The target is the DUF2507 domain-containing protein from Bacillus coahuilensis.

Target sequence: MTLKKSSEANEHLHIESSSSFGYELIRDFIMPELLGKHTPELLYWMGKHVARKFPLATFEEVAEFFKEANWGELQIVEDRRSFKIYQLSGPIVERRLQMYSEPSFKLEAGFLAEQYQQHHSVLTECFEQIKKRSEQIHFTVQWDKHDTI

Starting minibinder: MKLSPRNEELMREMRERIGREAPRAAQVLEVMIDFFAEKLAELARERFASEEEAEAFYNRVLEELLELILAGHDRYVASR

Structure prediction before any mutation:
């Protein structure tokens, strides 16, 4: 972990135009500088912790939470027996993809996995795919109905 | 681990200043910081023999984090 890079990153980051800069600073600069390659795992667990504090039941509630939290605009694009795929888009997502070389969406993935897990009592995981051409993120939420918790 | 008086003040400032602009986002931010602080405390207890040393390290790192968050927020507010 190198604290020196966090200081340089802060000076390099141009912050005069960012809305909600504090969130981007934590997840896209500070966490990577402190934790390096462990940052995605911690962000995923942190997303699960956020979900436990704000349990949501419906897609409409989840999509509204994403807006209010400045995470972006969420849609369901597939809903199948053992998985769902969500699409995340919007100006905040576009800015993060343009502004940072390797922005992480593990926080959102952990949040989505935990919302499903706590609502349905089955072991649930989520992984993300960055779709750079369309400036979108796809989240695949997967569960196995035999892994009850 | 107990927050230093300085960190208690910084947390309050964060809630008030960021919360006025984006209440939900401030709630999420506080949850993220609380989670980070829990992991930092675990690390500090593993690395330092005395609770006094561990607590000093814990509060130093948190202070730097909170000051960076508030400085970033202040620059955002000033730039709009």
């Amino acid at each position: 972990m190198t604290l020196k890079k966090s200081s340089e990153a802060n000076e390099h980051l141009h912050i005069e135009s960012s809305s909600s800069f504090g969130y981007e600073l934590i997840r896209d600069f500070i966490m990577p500088e402190l934790l390096g390659k462990h940052t995605p795992e911690l962000l995923y667990w942190m997303g699960k912790h956020v979900a436990r504090k704000f349990p949501l039941a419906t897609f409409e509630e989840v999509a509204e939470f994403f807006k209010e939290a400045n995470w972006g605009e969420l849609q369901i694009v597939e809903d199948r027996r053992s998985f769902k795929i969500y699409q995340l888009s919007g100006p905040i997502v576009e800015r993060r993809l343009q502004m940072y070389s390797e922005p992480s969406f593990k926080l959102e993935a952990g949040f989505l996995a935990e919302q499903y897990q706590q609502h349905h009592s089955v072991l649930t995981e989520c992984f993300e795919q960055i779709k750079k051409r369309s400036e979108q993120i796809h989240f695949t939420v997967q569960w196995d109905k035999h892994d009850t918790i | 681990m107990k927050l230093s008086p300085r960190n208690e003040e910084l947390m309050r400032e964060m809630r008030e200043r960021i919360g006025r602009e984006a209440p939900r986002a401030a709630q999420v931010l506080e949850v993220m910081i609380d989670f980070f602080a829990e992991k930092l405390a675990e690390l500090a207890r593993e690395r330092f023999a005395s609770e006094e040393e561990a607590e000093a390290f814990y509060n130093r790192v948190l202070e730097e984090l909170l000051e960076l968050i508030l400085a970033g927020h202040d620059r955002y507010v000033a730039s709009r």

Every structure and every shift in binding described here comes from computation, not from experiment.

## Trial 1: Position 36

Is the binder with phenylalanine 36 changed to tryptophan predicted to bind more strongly than the starting design?

Result: Yes, much more strongly. Phe36, in the binder's second helix, rests against target Met31 and Leu34, and tryptophan also reaches Ile30. Elsewhere, binder Val28 gains target Trp71 and binder Leu65 gains Leu25, while binder Phe35 loses Leu42 and binder Ile69 loses Ile26. The benefit may come from this wider repacking rather than from ring size itself. This variant becomes the incumbent, the best design so far and the base for further changes.

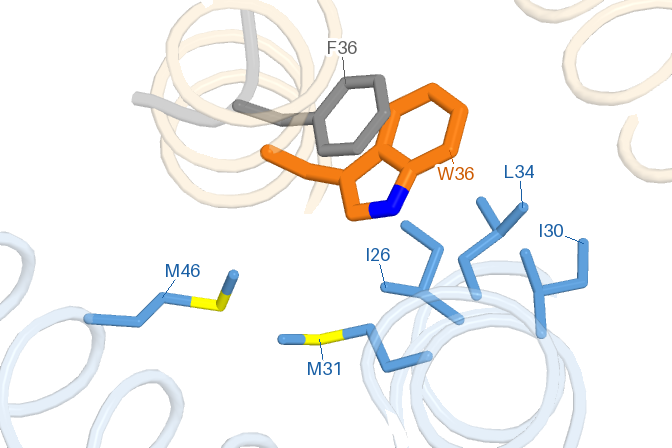
Phenylalanine 36 to tryptophan near target Ile30, Met31 and Leu34, with the old side chain gray, the new one orange and target residues blue. Dashes in these pictures mark polar contacts in a single prediction; a bond that most other predictions lack is treated as absent in the text.

## Trial 2: Position 27

What is the predicted consequence of glutamine 27 to arginine for target engagement?

Result: Probably much weaker engagement. Gln27, in the binder's second helix, lies against target Phe54. With arginine, the complex cannot be modelled reliably, so the cause is uncertain, though a longer, charged side chain may fit poorly here. The incumbent stays.

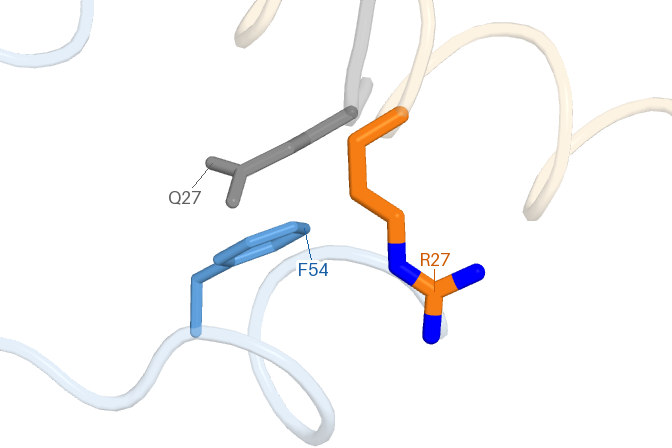
Glutamine 27 to arginine, beside target Phe54.

## Trial 3: Position 68

How would you summarise the predicted binding consequence of leucine 68 to valine?

Result: Greatly reduced binding is expected. From the binder's third helix, Leu68 touches target Ser6, Asn10 and Leu25. Valine keeps only Leu25, and binder Val28 loses target Trp71. Valine is probably too short to span this patch, and the change is dropped.

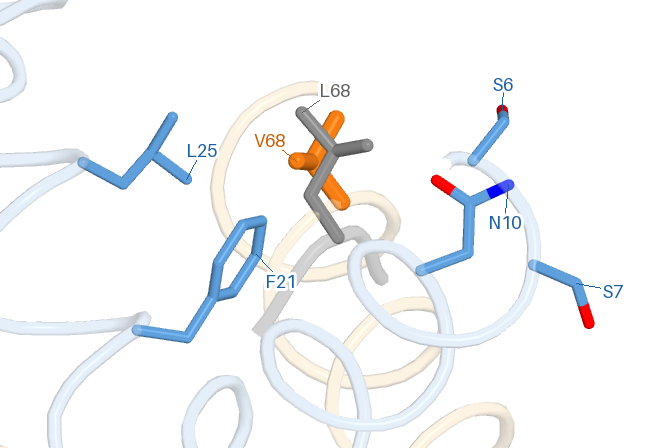
Leucine 68 to valine, with target Ser6, Asn10 and Leu25.

## Trial 4: Position 47

Going by the prediction, would I regret ordering arginine 47 to serine?

Result: Probably; modelled binding gets much worse. Neither side chain at this site in the binder's second helix holds a lasting contact with the target, and the backbone hydrogen bond gained between binder Ala25 and target Tyr23 does not explain a loss. Serine favors helices less than arginine does, which could matter. Arg47 stays.

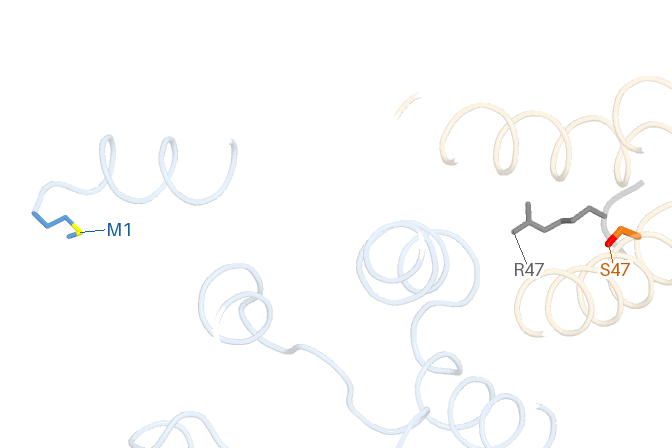
Arginine 47 to serine, with target Met1.

## Trial 5: Position 32

Is methionine 32 to phenylalanine predicted to weaken or strengthen binding?

Result: It weakens predicted binding sharply. Met32, in the binder's second helix, nestles among target Tyr23, Met46 and Leu107. The phenylalanine variant yields no trustworthy placement on the target. A flexible chain may fit this hydrophobic pocket where a rigid ring cannot. The incumbent is kept.

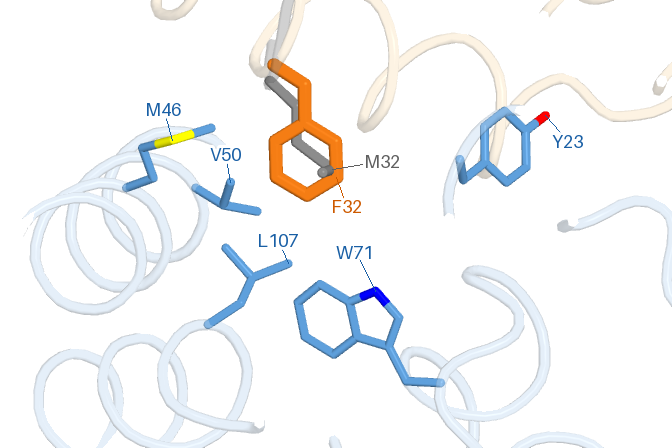
Methionine 32 to phenylalanine, among target Tyr23, Met46 and Leu107.

## Trial 6: Position 35

Can you tell whether phenylalanine 35 to threonine damages the modelled interface?

Result: Yes, binding likely suffers badly. The ring of Phe35, in the binder's second helix, covers target Trp45, Met46 and His49, whereas threonine reaches only Met46. The binder shifts, gaining some contacts but losing others, including that of its Val31 with target Phe54. A small polar residue seems unable to replace the broad aromatic face. Phe35 stays.

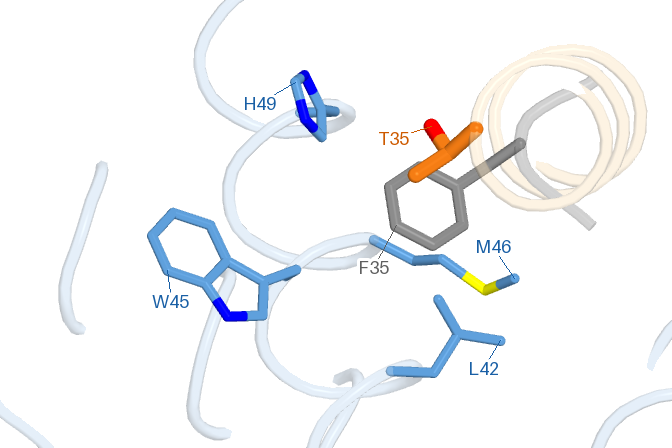
Phenylalanine 35 to threonine, with target Trp45, Met46 and His49.

## Trial 7: Position 24

Is the arginine 24 to glycine variant predicted to be a stronger binder than the incumbent?

Result: No, far weaker in the prediction. Arg24, in the binder's second helix, lies against target Phe65, Glu68 and Ala69 and forms a salt bridge with Glu68. The glycine variant's position on the target is uncertain, plausibly because glycine supplies neither the packing nor the charge pairing. It is discarded.

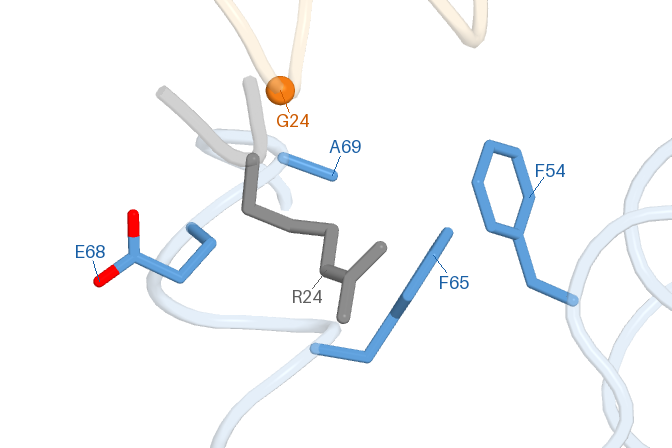
Arginine 24 to glycine, with target Phe65, Glu68 and Ala69.

## Trial 8: Position 29

What would you predict for target engagement after changing leucine 29 to histidine?

Result: Probably far weaker engagement. Leu29, in the binder's second helix, sits against target Gly22 and Tyr23, and histidine retains only Tyr23. The binder moves, recovering contacts with target Leu42 and Ile26, but its Trp36 loses Ile30 and its Leu65 loses Leu25. A polar ring may be ill suited to the close approach at Gly22. The incumbent stands.

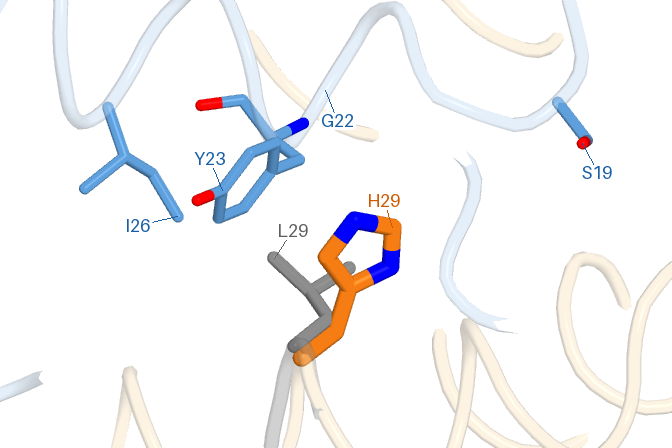
Leucine 29 to histidine, with target Gly22, Tyr23 and Ile26.

## Trial 9: Position 65

In brief, what is leucine 65 to valine expected to do to binding?

Result: Reduced binding is predicted. Leu65, in the binder's third helix, meets target Leu25 and Ile26, while valine makes no consistent contact. Valine is hydrophobic too, so the missing property is probably reach. Leu65 is retained.

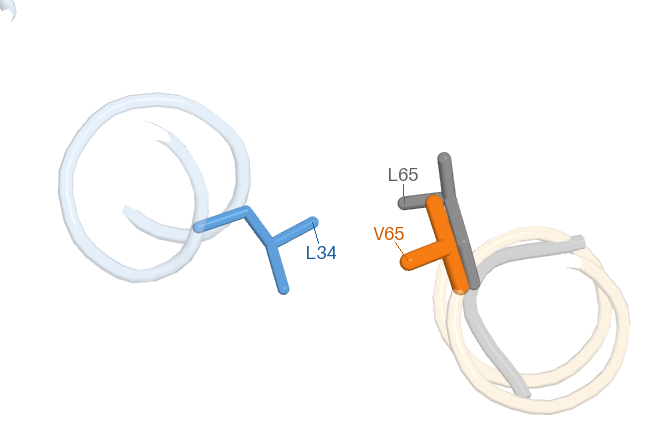
Leucine 65 to valine near target Leu34, with the old binder overlaid on the new pose.

## Trial 10: Position 47

Is arginine 47 to glycine something I'd regret ordering, as far as predicted binding goes?

Result: Probably; computed binding falls steeply. Binder Arg47 has no persistent target contact, yet with glycine no dependable complex emerges. Contacts do not explain this, but glycine, like serine, may make the second helix less stable. The change is dropped.

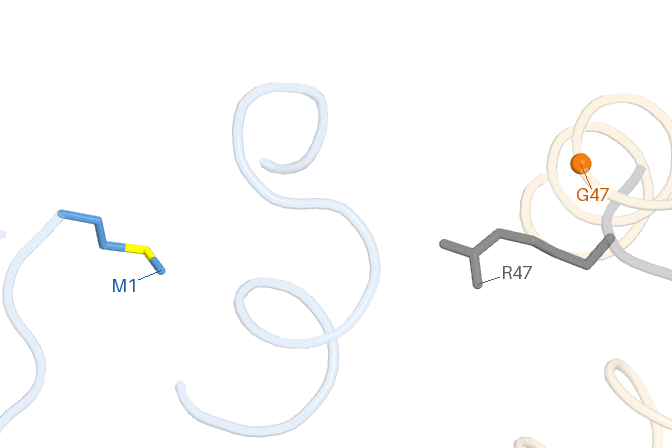
Arginine 47 to glycine, with target Met1.

## Trial 11: Position 24

Does arginine 24 to lysine weaken or strengthen predicted binding?

Result: It is predicted to weaken binding greatly. Lysine keeps the positive charge, but the variant cannot be placed with confidence. Charge alone therefore seems insufficient. Arginine's longer reach and flat guanidinium group may be what let it pair with target Glu68 while lying against Phe65 and Ala69. Arg24 stays.

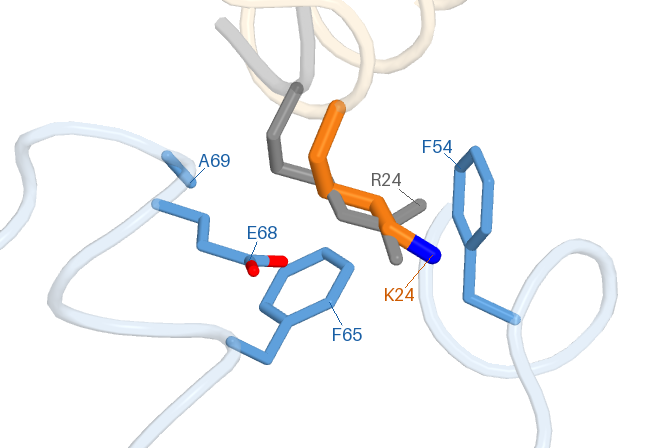
Arginine 24 to lysine, with target Phe65, Glu68 and Ala69.

## Trial 12: Position 27

Would glutamine 27 to tyrosine be expected to damage the interface?

Result: Yes, binding likely suffers severely. An aromatic ring could in principle pack against target Phe54, as glutamine does, but the modelled arrangement becomes unreliable. Tyrosine and arginine are both larger than glutamine, which suggests limited room. The incumbent is unchanged.

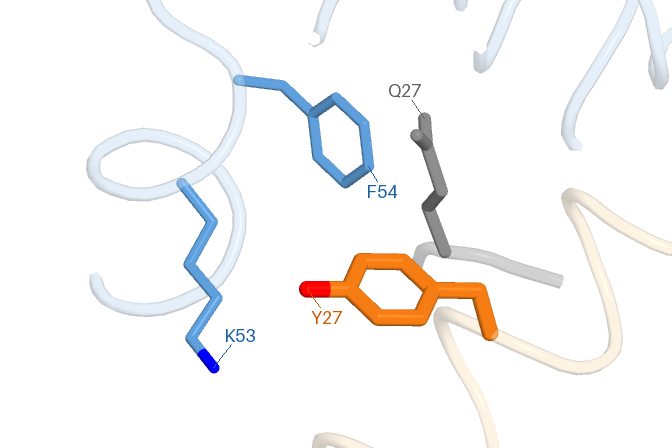
Glutamine 27 to tyrosine, beside target Lys53 and Phe54.

## Trial 13: Position 39

Is the lysine 39 to alanine variant expected to bind more strongly than the incumbent?

Result: No, its predicted binding is much weaker. Lys39, in the binder's second helix, only grazes target Leu42. Alanine loses that touch, while binder Ala25 gains a backbone hydrogen bond to target Tyr23. These small differences hardly explain the drop, so lysine's charge or length may matter indirectly. Lys39 is kept.

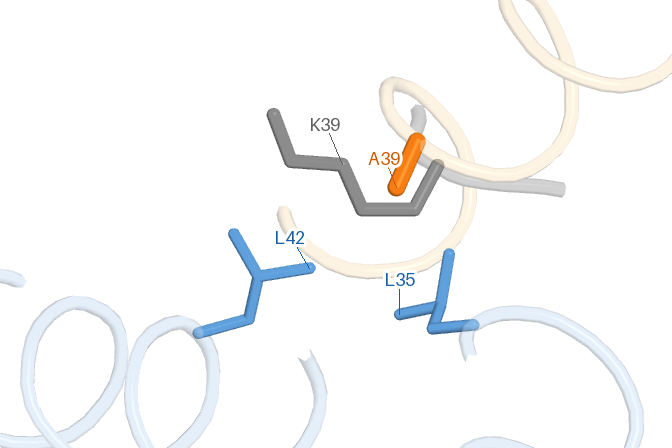
Lysine 39 to alanine, with target Leu35 and Leu42.

## Trial 14: Position 3

What consequence would you predict for target engagement from leucine 3 to arginine?

Result: Probably stronger engagement. Position 3 lies in a loop at the binder's N-terminus, and neither residue contacts the target consistently. The interface offers no explanation, though a charged side chain may suit an exposed loop better than a hydrophobic one. The Arg3 variant, still carrying Trp36, becomes the incumbent.

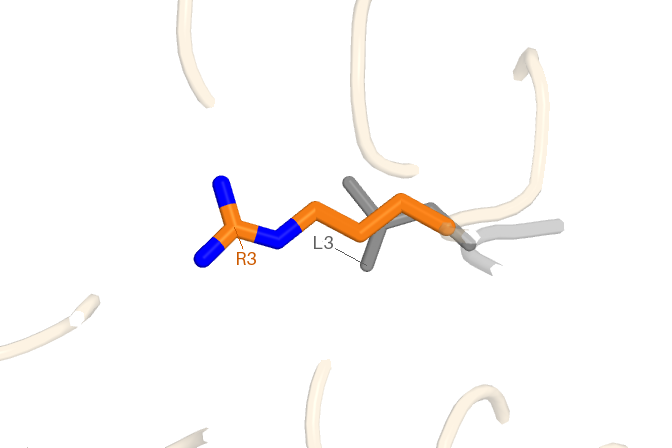
Leucine 3 to arginine, with no target residue close enough to draw.

## Trial 15: Position 69

How would you sum up the expected binding effect of isoleucine 69 to lysine?

Result: Greatly reduced binding is predicted. Ile69, in the binder's third helix, brushes target Phe21, Gly22 and Leu25. With lysine, the binder has no well-defined placement. Putting a charge against this nonpolar surface is probably costly, even where contact is light. Ile69 stays.

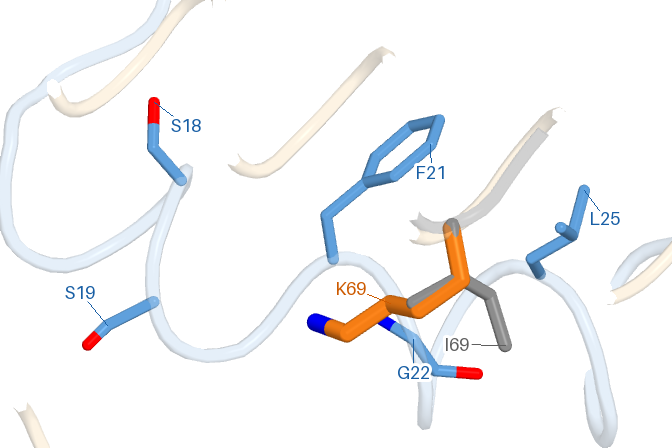
Isoleucine 69 to lysine, with target Phe21, Gly22 and Leu25.

## Trial 16: Position 17

Judging by the model, would I regret ordering arginine 17 to lysine?

Result: No, it improves predicted binding. This site is in the binder's first helix, where neither side chain keeps in contact with the target. The charge is preserved, and the contacts leave the gain unexplained. Lys17 joins Arg3 and Trp36 in the new incumbent.

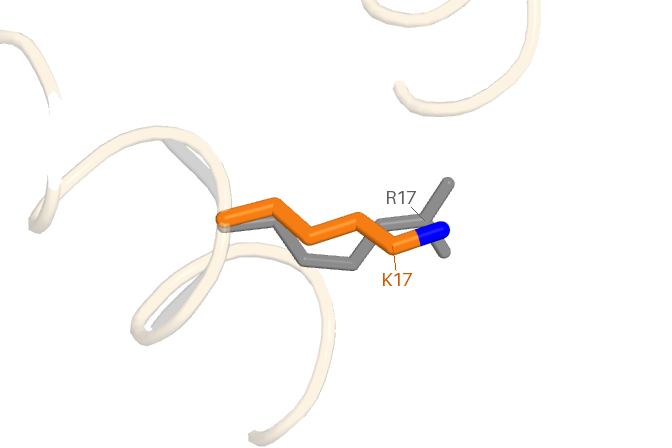
Arginine 17 to lysine, with no target residue near enough to show.

## Trial 17: Position 36

Is tryptophan 36 to phenylalanine expected to weaken or strengthen binding?

Result: It strengthens predicted binding. In the incumbent, Trp36 touches target Ile30 and Leu34, and phenylalanine adds Met31. Binder Leu68 also gains target Ser6, and binder Arg75 forms a hydrogen bond to the backbone of target Leu13. This reverses the first change, but with Arg3 and Lys17 now present, so the preferred ring appears to depend on the rest of the binder. In both comparisons, the favored residue reaches Ile30, Met31 and Leu34 together. The Phe36 variant becomes the incumbent.

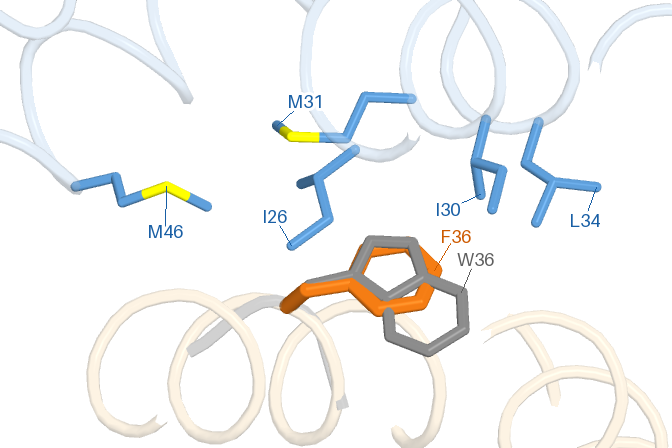
Tryptophan 36 to phenylalanine, with target Ile30, Met31 and Leu34.

## Trial 18: Position 47

Can you say whether arginine 47 to glutamate harms the predicted interface?

Result: Yes, binding likely suffers. Binder Arg47 now just skims target Leu34. Glutamate loses that contact, and binder Leu68 loses target Ser6 and Asn10. Glutamate suits helices reasonably well, so helix stability is unlikely to be the whole story. Arginine's length or positive charge, missing from every replacement tried, may also help. The incumbent stays.

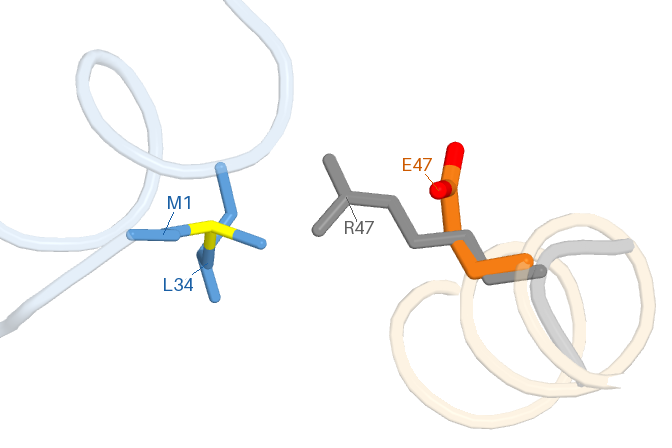
Arginine 47 to glutamate, with target Met1 and Leu34.

## The final design

The best design overall comes from trial 17: MKRSPRNEELMREMREKIGREAPRAAQVLEVMIDFFAEKLAELARERFASEEEAEAFYNRVLEELLELILAGHDRYVASR

It differs from the start only by leucine 3 to arginine and arginine 17 to lysine. Its predicted binding is far better and its interface is modelled with confidence, although neither changed residue has a steady target contact.

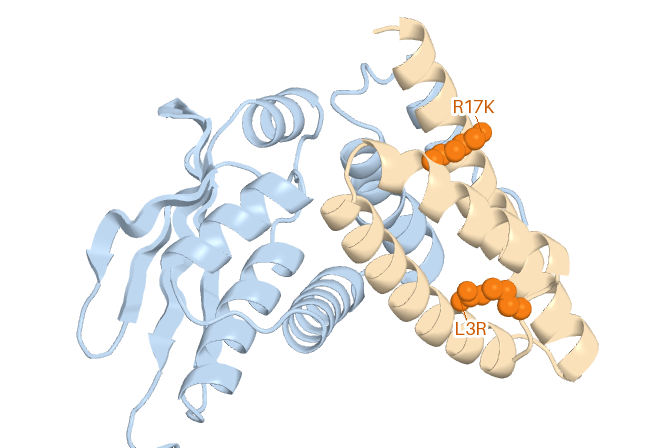
The final complex, with the target pale blue, the binder pale orange and side chains that differ from the start as orange spheres.

## What this target wants

The predictions favor a largely hydrophobic face on the binder's second helix. That means leucine at 29 against target Gly22 and Tyr23, flexible methionine at 32 among Tyr23, Ile26, Met46 and Leu107, and phenylalanine at 35 over Trp45, Met46 and His49. At 36 they favor an aromatic ring that reaches Ile30, Met31 and Leu34. Arginine is preferred at 24, paired with target Glu68, and glutamine at 27, beside target Phe54.

On the third helix, they favor leucine's reach at 65 and 68 and nonpolar isoleucine at 69. Binder Val28, Val31, His73, Arg75 and Tyr76 also contact the target in the final model, but are not varied here. Despite little or no contact, Arg3, Lys17, Lys39 and Arg47 are each preferred to the alternatives tried.

The predictions argue against shortening side chains at 24, 35, 39, 47, 65 or 68, adding bulk at 27 or 32, and placing polar or charged groups at 29, 35 or 69.